Review of a minibinder design for a PCI domain-containing protein

The target was a PCI domain-containing protein from leotiomyceta.

Target sequence: MEQIKALNALEPFLALTKSATSPRAVIDLITRATAAPGTYIFTELLLTPQIQALSTGTPEQAAYLTLLEIFSYGTYIDYTSNPSLPTLSPAQTLKLRQLSFLTLAKILPT

Starting binder sequence: SEKVAKEFTKPAKKLLKEFKKELKQIEKENPKLKELPRLERIEVLHEIRVLEVKYLFKLIEAMLAHYFPTVLDYMEEKKKKINQ

Predicted complex (target, then binder):
């Protein structure tokens, strides 16, 4: 089965982020990448210089960096615990709940 | 149905046990994760997320295989009622 390549849809967003010249474009790309079908692993996007630069920008820009960190290695509880984060679309909410499922399951007794 | 759901519990528990075993190995290889430099910590967290996604799809596949015949039975019963 050759579906692993087809299931990783992050590459277009990586390319666009590396060429982005404004924080607004980077924020839009975070929103689109976390909502897109077939995206589940966000670490490479997170570590781009354009994404990391958000940490020193406006509070809104820093909030989007935090949001992508949550999608990269956090949970839906991390999201709901931080009221300053952007409102998620239905697609983003579903994605984060899917990613959270097994993270939270690791703390349950066998 | 509830019986089909209960019978799926065993395969789901087996997959979760396998997931926890692999996760435990990653944690054993990376003790005191919070004390790692940021980039090294992110690399470990990435490995854990990759593992989580792997098992998420294994569970989805198992669920579809388990429930698909039951959905077909339900659809056949609905067709019989419509034709009456």
């Amino acid at each position: 089965m050759e579906q692993i390549k087809a299931l990783n849809a992050l590459e277009p967003f990586l390319a666009l982020t590396k060429s982005a010249t404004s924080p607004r474009a980077v924020i839009d790309l975070i929103t689109r990448a976390t909502a897109a079908p077939g995206t589940y692993i966000f670490t490479e996007l997170l570590l781009t210089p354009q994404i990391q630069a958000l940490s020193t920008g406006t509070p809104e820009q820093a909030a989007y960096l935090t949001l992508l960190e949550i999608f990269s290695y956090g949970t839906y509880i991390d999201y709901t615990s931080n009221p300053s984060l952007p409102t998620l679309s239905p697609a983003q909410t579903l994605k984060l709940r899917q990613l959270s499922f097994l993270t939270l399951a690791k703390i349950l007794p066998t | 149905s509830e019986k089909v759901a209960k019978e799926f519990t065993k395969p789901a528990k087996k997959l979760l046990k396998e997931f926890k075993k692999e996760l435990k190995q990653i944690e054993k290889e990376n003790p005191k994760l919070k004390e790692l430099p940021r980039l090294e910590r992110i690399e470990v967290l990435h490995e854990i997320r990759v593992l989580e996604v792997k098992y998420l799809f294994k569970l989805i596949e198992a669920m579809l295989a388990h429930y698909f015949p039951t959905v077909l039975d339900y659809m056949e019963e609905k067709k019989k009622k419509i034709n009456q």

All structures and binding outcomes described here were computed, and none was measured.

Step 1 made the binder edits L16M, L23V and L45V. L16 had grazed the target's L102 and A105, L23 lay against target K106, and L45 against target Y73. Computed binding went down, so the starting design remained the incumbent. M16 sat more firmly on its partners and both valines kept theirs, while binder V50 lost target I41. The shorter valines may have filled their sites less well.

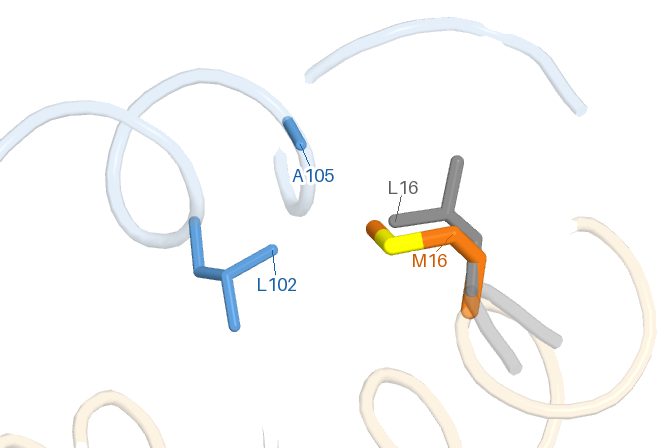
L16M beside target L102 and A105, with the old side chain gray, the new one orange and target residues blue. In every panel, a dashed line is a polar contact in that particular model; a bond that most other predictions lack is treated as absent in the text.

Step 2 combined H46F, R49K and E52Q in the binder's second helix. H46 had hydrogen-bonded to target T43, R49 to the target backbone at F71, S72 and G74, and E52 to target T103. Predicted binding was greatly reduced, and the edits were dropped. The binder could not be placed reliably. Disturbing this group of polar anchors together was a plausible cause.

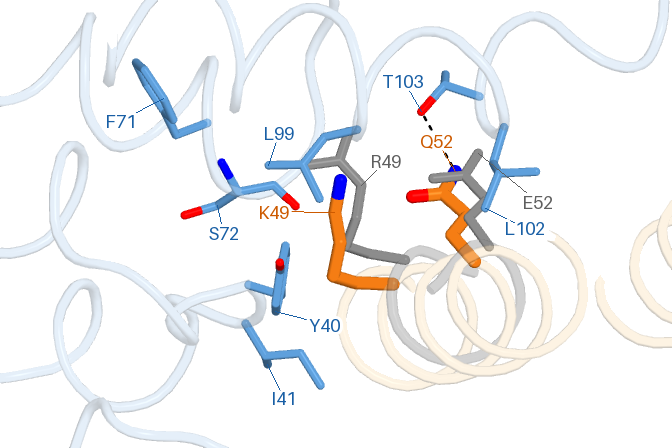
R49K and E52Q with target residues including F71, S72, L99 and T103.

Step 3 tried I42K, L45M and L56A, where the second helix had rested on the target's L47, Y73 and Q98, respectively. The set was predicted to destabilize the complex severely and was discarded. No trustworthy binding arrangement emerged. A charge beside target L47 and a much smaller side chain at binder position 56 could both have weakened the packing.

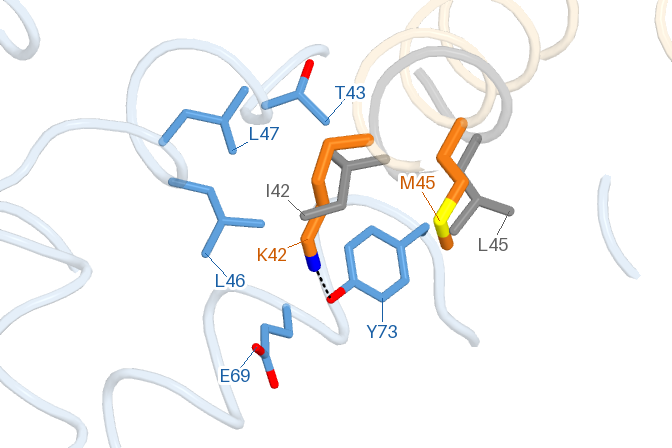
I42K and L45M near target L46, L47 and Y73.

Step 4 introduced P11K, L15P, R38Y and L56F. The binder's P11 and L15 had no lasting target contact. R38 had hydrogen-bonded to target Q52 and formed a salt bridge with target E69, while L56 touched target Q98. This design was predicted to bind far more tightly and became the incumbent, with all four edits carried forward.

Y38 hydrogen-bonded to both of the arginine's partners and also packed against Q52. F56 extended beyond Q98 to target F101 and L102, a nonpolar patch suited to an aromatic ring. The binder shifted: its A5 and K6 met target P109, its F8 met F101, and its K20 left the target. K11 and P15 made no steady contact, though moving a proline could have reshaped the first helix. No edit could be credited alone.

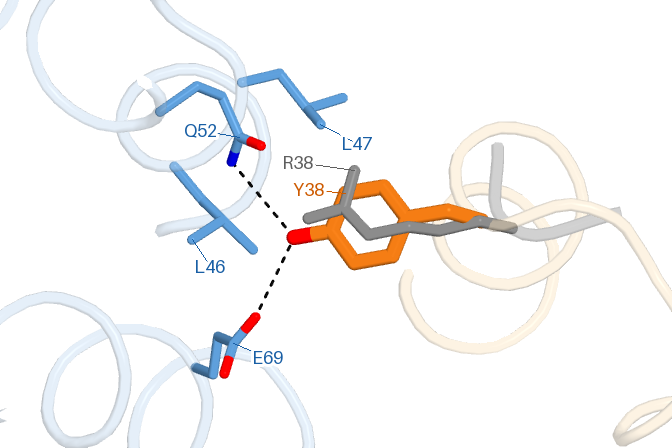
R38Y with target L46, L47, Q52 and E69.

Step 5 made I42N, F56Y, Y74I and K80F. Binder I42 had nestled against target L46, L47 and Y73, and F56 against Q98, F101 and L102. In the third helix, Y74 touched target P109 and K80 touched target I77. Computed binding fell sharply, and the incumbent stood. N42 retained only L47, I74 and F80 lost contact, and Y56 kept its partners. The binder shifted, and its first helix let go of P109. Polar asparagine probably suited the leucine patch poorly.

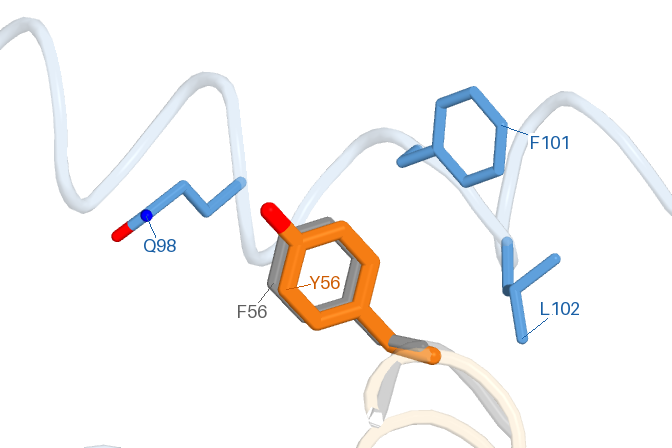
F56Y against target Q98, F101 and L102.

Step 6 brought in K20F, A62K and M75L. Binder K20 and A62 had no persistent partners, and M75 lay on target F101, L104 and L108. Predicted binding improved, and all three edits passed into the new incumbent. F20 packed against target A105 and K106, L75 traded F101 for target I107, and K62 stayed clear. Binder K78 and I82 also engaged I107, which K79 released. Added nonpolar coverage of the target's C-terminal stretch may have explained the gain.

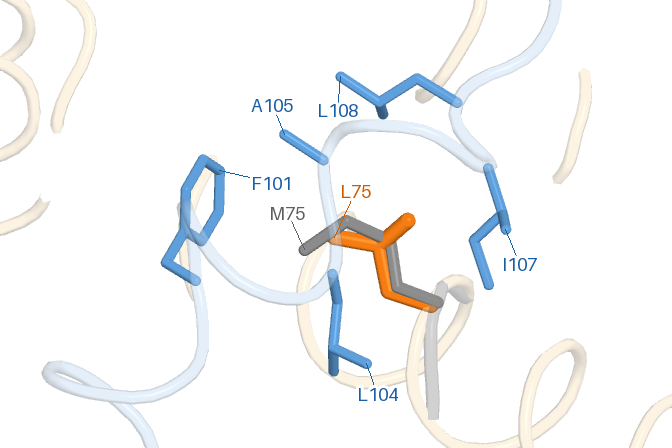
M75L among target F101, L104, A105, I107 and L108.

Step 7 tested F8L, E52L, F68L and Y74L. Binder F8 had touched target F101 and L108, F68 touched F101, and Y74 touched P109. E52 packed on target L102 and T103, hydrogen-bonding to the latter. The edits were predicted to impair binding heavily and were not kept. None of the leucines replacing rings held a steady contact, perhaps for lack of reach. L52 lay on target L99 and L102 but could not supply the hydrogen bond.

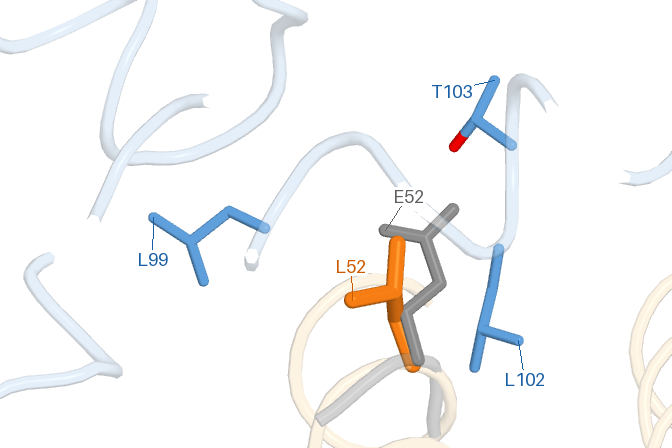
E52L beside target L99, L102 and T103.

Step 8 applied F20I, L45M and L59M. Binder F20 had covered target A105 and K106, L45 met Y73, and L59 met F101. The result was predicted to bind much more weakly, leaving the incumbent in place. I20 kept only K106, M45 stayed on Y73, and M59 moved to target L102, which binder Y55 lost. Thinner coverage of A105 and F101 may have contributed, although these modest changes did not fully explain so large a drop.

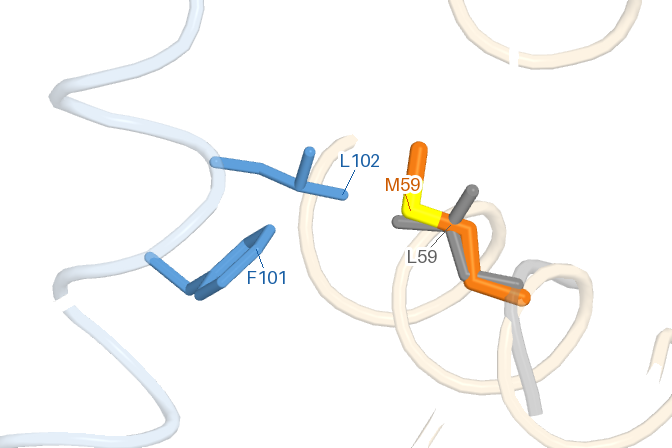
L59M with target F101 and L102.

Step 9 comprised K6D, I42L, F68V and L75R. Binder K6 had leaned on target P109, I42 on L46, L47 and Y73, F68 on F101, and L75 on L104, I107 and L108. Computed binding went down steeply, and the set was rejected. L42 kept its partners and added target T43, but D6, V68 and R75 all disengaged. Placing arginine in a hydrophobic cluster was a likely liability.

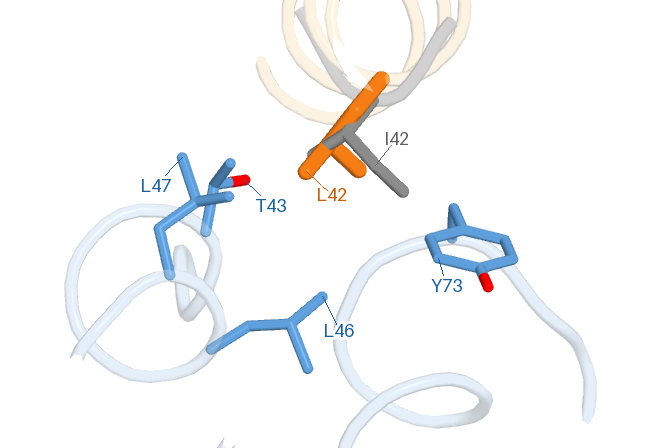
I42L near target T43, L46, L47 and Y73.

In step 10 the edits were F19W, Y38D and F57Y. Binder F19 had contacted target L102, Y38 had bonded to Q52 and E69, and F57 rested on Y40. A large loss of predicted binding followed, so the incumbent was retained. W19 added a hydrogen bond to the L102 backbone and Y57 also reached target E2, but D38 lost both partners. Aspartate was probably too short, and target E69 may have repelled it.

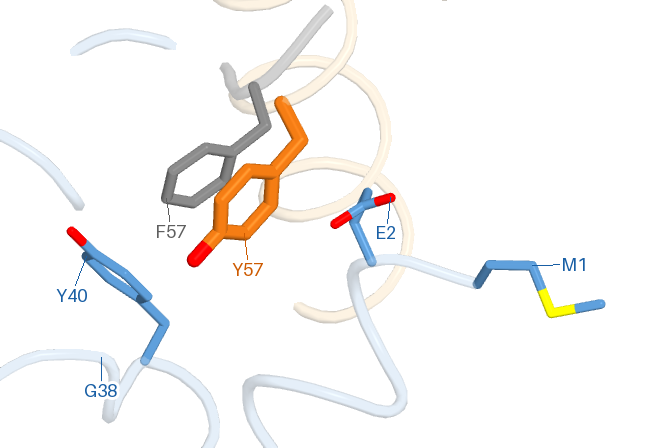
F57Y with target M1, E2, G38 and Y40.

Step 11 made T9Q, L16F and D73E. Binder T9 had hydrogen-bonded to the backbone of target P109, L16 touched L108, and D73 formed a salt bridge with R97. These edits were predicted to destabilize the complex markedly and were set aside. The binder shifted, with Q9 on L108 and F16 on target A105 and L108. Both the hydrogen bond and the salt bridge disappeared, suggesting that side-chain length mattered even where polarity or charge was preserved.

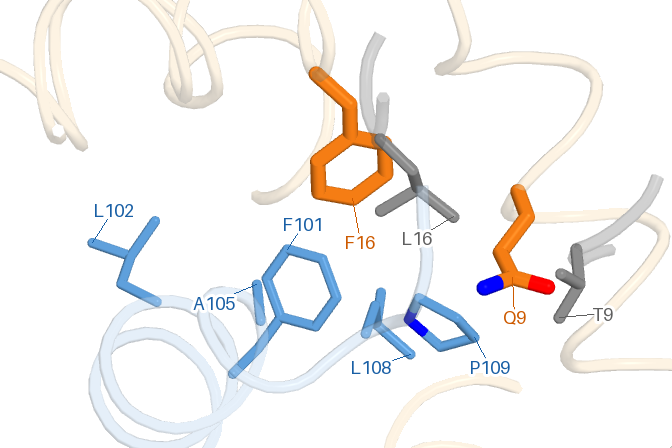
L16F and T9Q near target A105, L108 and P109.

Step 12 combined F20K, L45R, L59F and I60Q. Binder F20 had sat on target A105 and K106, L45 on Y73 and L59 on F101, while I60 had no regular partner. Predicted binding was much reduced, and nothing was carried forward. K20 hydrogen-bonded to target T110 and the backbone of K106 and L108. R45 and F59 kept their partners, and Q60 remained unengaged. The new bonds apparently did not compensate as binder E2, A5 and K6 left target P109.

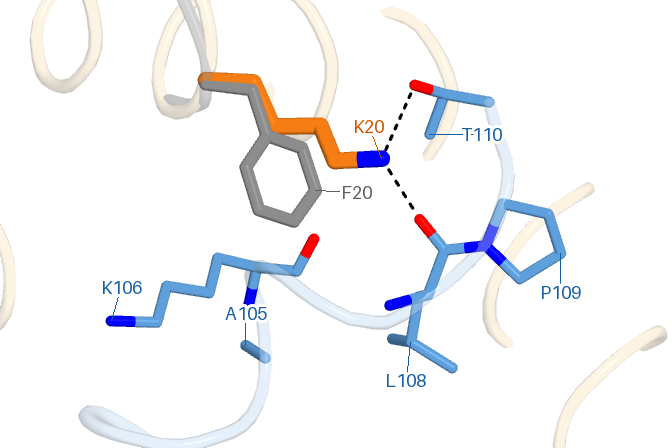
F20K beside target A105, K106, L108, P109 and T110.

Step 13 tried F8Q, E27D and L72A. Binder F8 had packed against target F101 and L108, E27 only brushed K106, and L72 lay against R97 and F101. Computed binding dropped a long way, and the incumbent held. None of the new residues kept a steady contact. Removing two hydrophobic neighbors of F101 probably left its ring poorly covered.

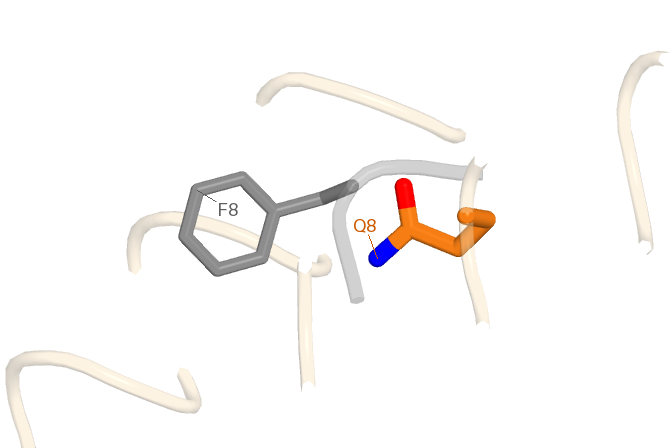
F8Q, with the old binder overlaid on the new pose and no target residue close enough to draw.

Step 14 introduced A5R, R49K and V71P. Binder A5 had touched target P109 and V71 touched F101. R49 bonded to the target backbone at F71 and G74 while packing on S72, Y73 and L99. The variant was predicted to bind far more weakly and was abandoned. The binder shifted, R5 and P71 lost contact, and K49 bonded instead to target T103 and the L99 backbone. As may have happened in step 2, lysine seemed unable to reproduce arginine's spread of hydrogen bonds. Proline may also have distorted the third helix.

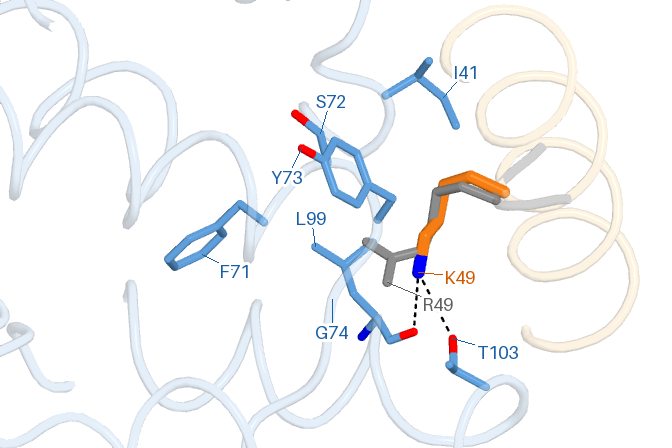
R49K with target residues including F71, G74, L99 and T103.

Step 15 made F19L, E27L, L45F and E52M. Binder F19 had met target L102, E27 skimmed K106, L45 met Y73, and E52 lay on L102 while bonding to T103. Together they were predicted to impair binding substantially, and they were dropped. In a shifted arrangement, L19 and L27 made no steady contact, F45 stayed on Y73, and M52 kept only L102. Losing the T103 hydrogen bond may again have been costly.

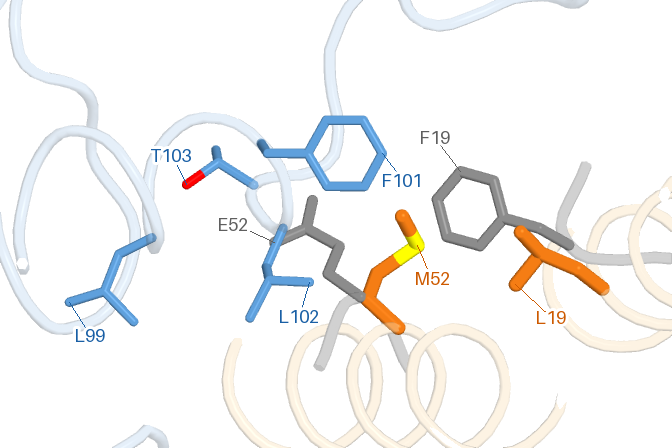
E52M and F19L near target L99, F101, L102 and T103.

Step 16 tested A5K, L45R and F57Y, at binder positions that had touched target P109, Y73 and Y40, respectively. Predicted binding was sharply reduced, and the incumbent stayed. R45 and Y57 kept their partners, with Y57 adding target E2, but K5 and binder E2 and K6 all left P109. Like arginine before it, lysine may have been too bulky at position 5, though P109 contacts also vanished in variants that kept A5.

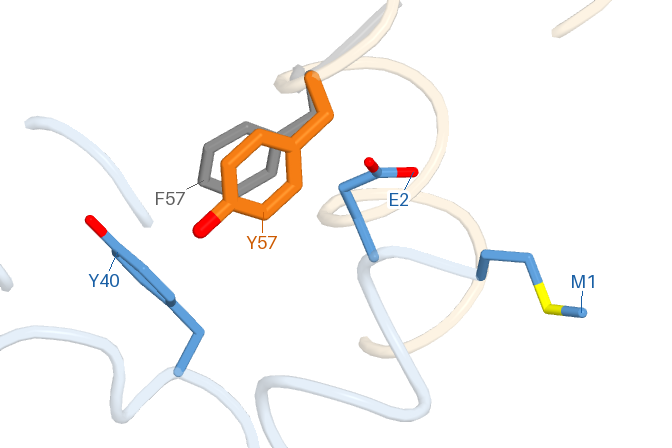
F57Y beside target M1, E2 and Y40.

The best design overall came from step 6 and carried P11K, L15P, K20F, R38Y, L56F, A62K and M75L. It was predicted to bind far more tightly than the start, with a confidently modelled interface.

Final binder sequence: SEKVAKEFTKKAKKPLKEFFKELKQIEKENPKLKELPYLERIEVLHEIRVLEVKYFFKLIEKMLAHYFPTVLDYLEEKKKKINQ

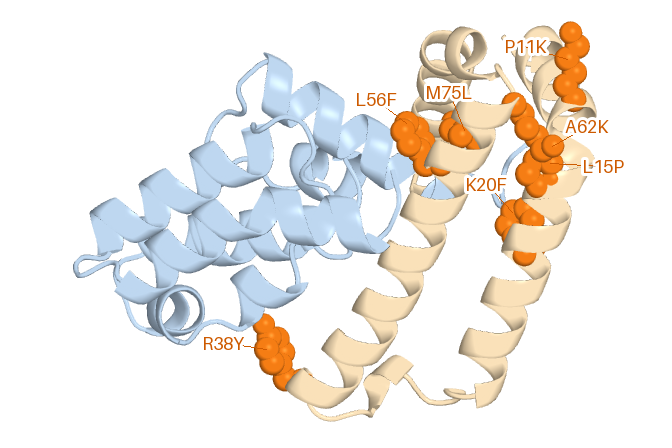
The final complex, with the target pale blue, the binder pale orange and side chains that differ from the start as orange spheres.

Because every step combined edits, preferences at single positions remained inferences. The predictions favored hydrophobic coverage of target F101 and L102 by binder F8, F19, F56, L59, F68, V71 and L72. They also favored aliphatic side chains at binder positions 42 and 75, and phenylalanine at 20, against the target's L46 and L47 patch and its L104 to L108 stretch. A small residue at binder position 5 suited target P109.

The favored polar anchors were binder Y38 for target Q52 and E69, H46 for T43, R49 for the backbone at F71 and G74, E52 for T103, T9 for the P109 backbone, and D73 for R97. Binder position 45 reached target Y73 with varied side chains, but no design replacing its leucine improved predicted binding. The predictions argued against shrinking the interface aromatics, putting charges on the hydrophobic patches, placing an acid opposite target E69, or treating similar polar residues as interchangeable.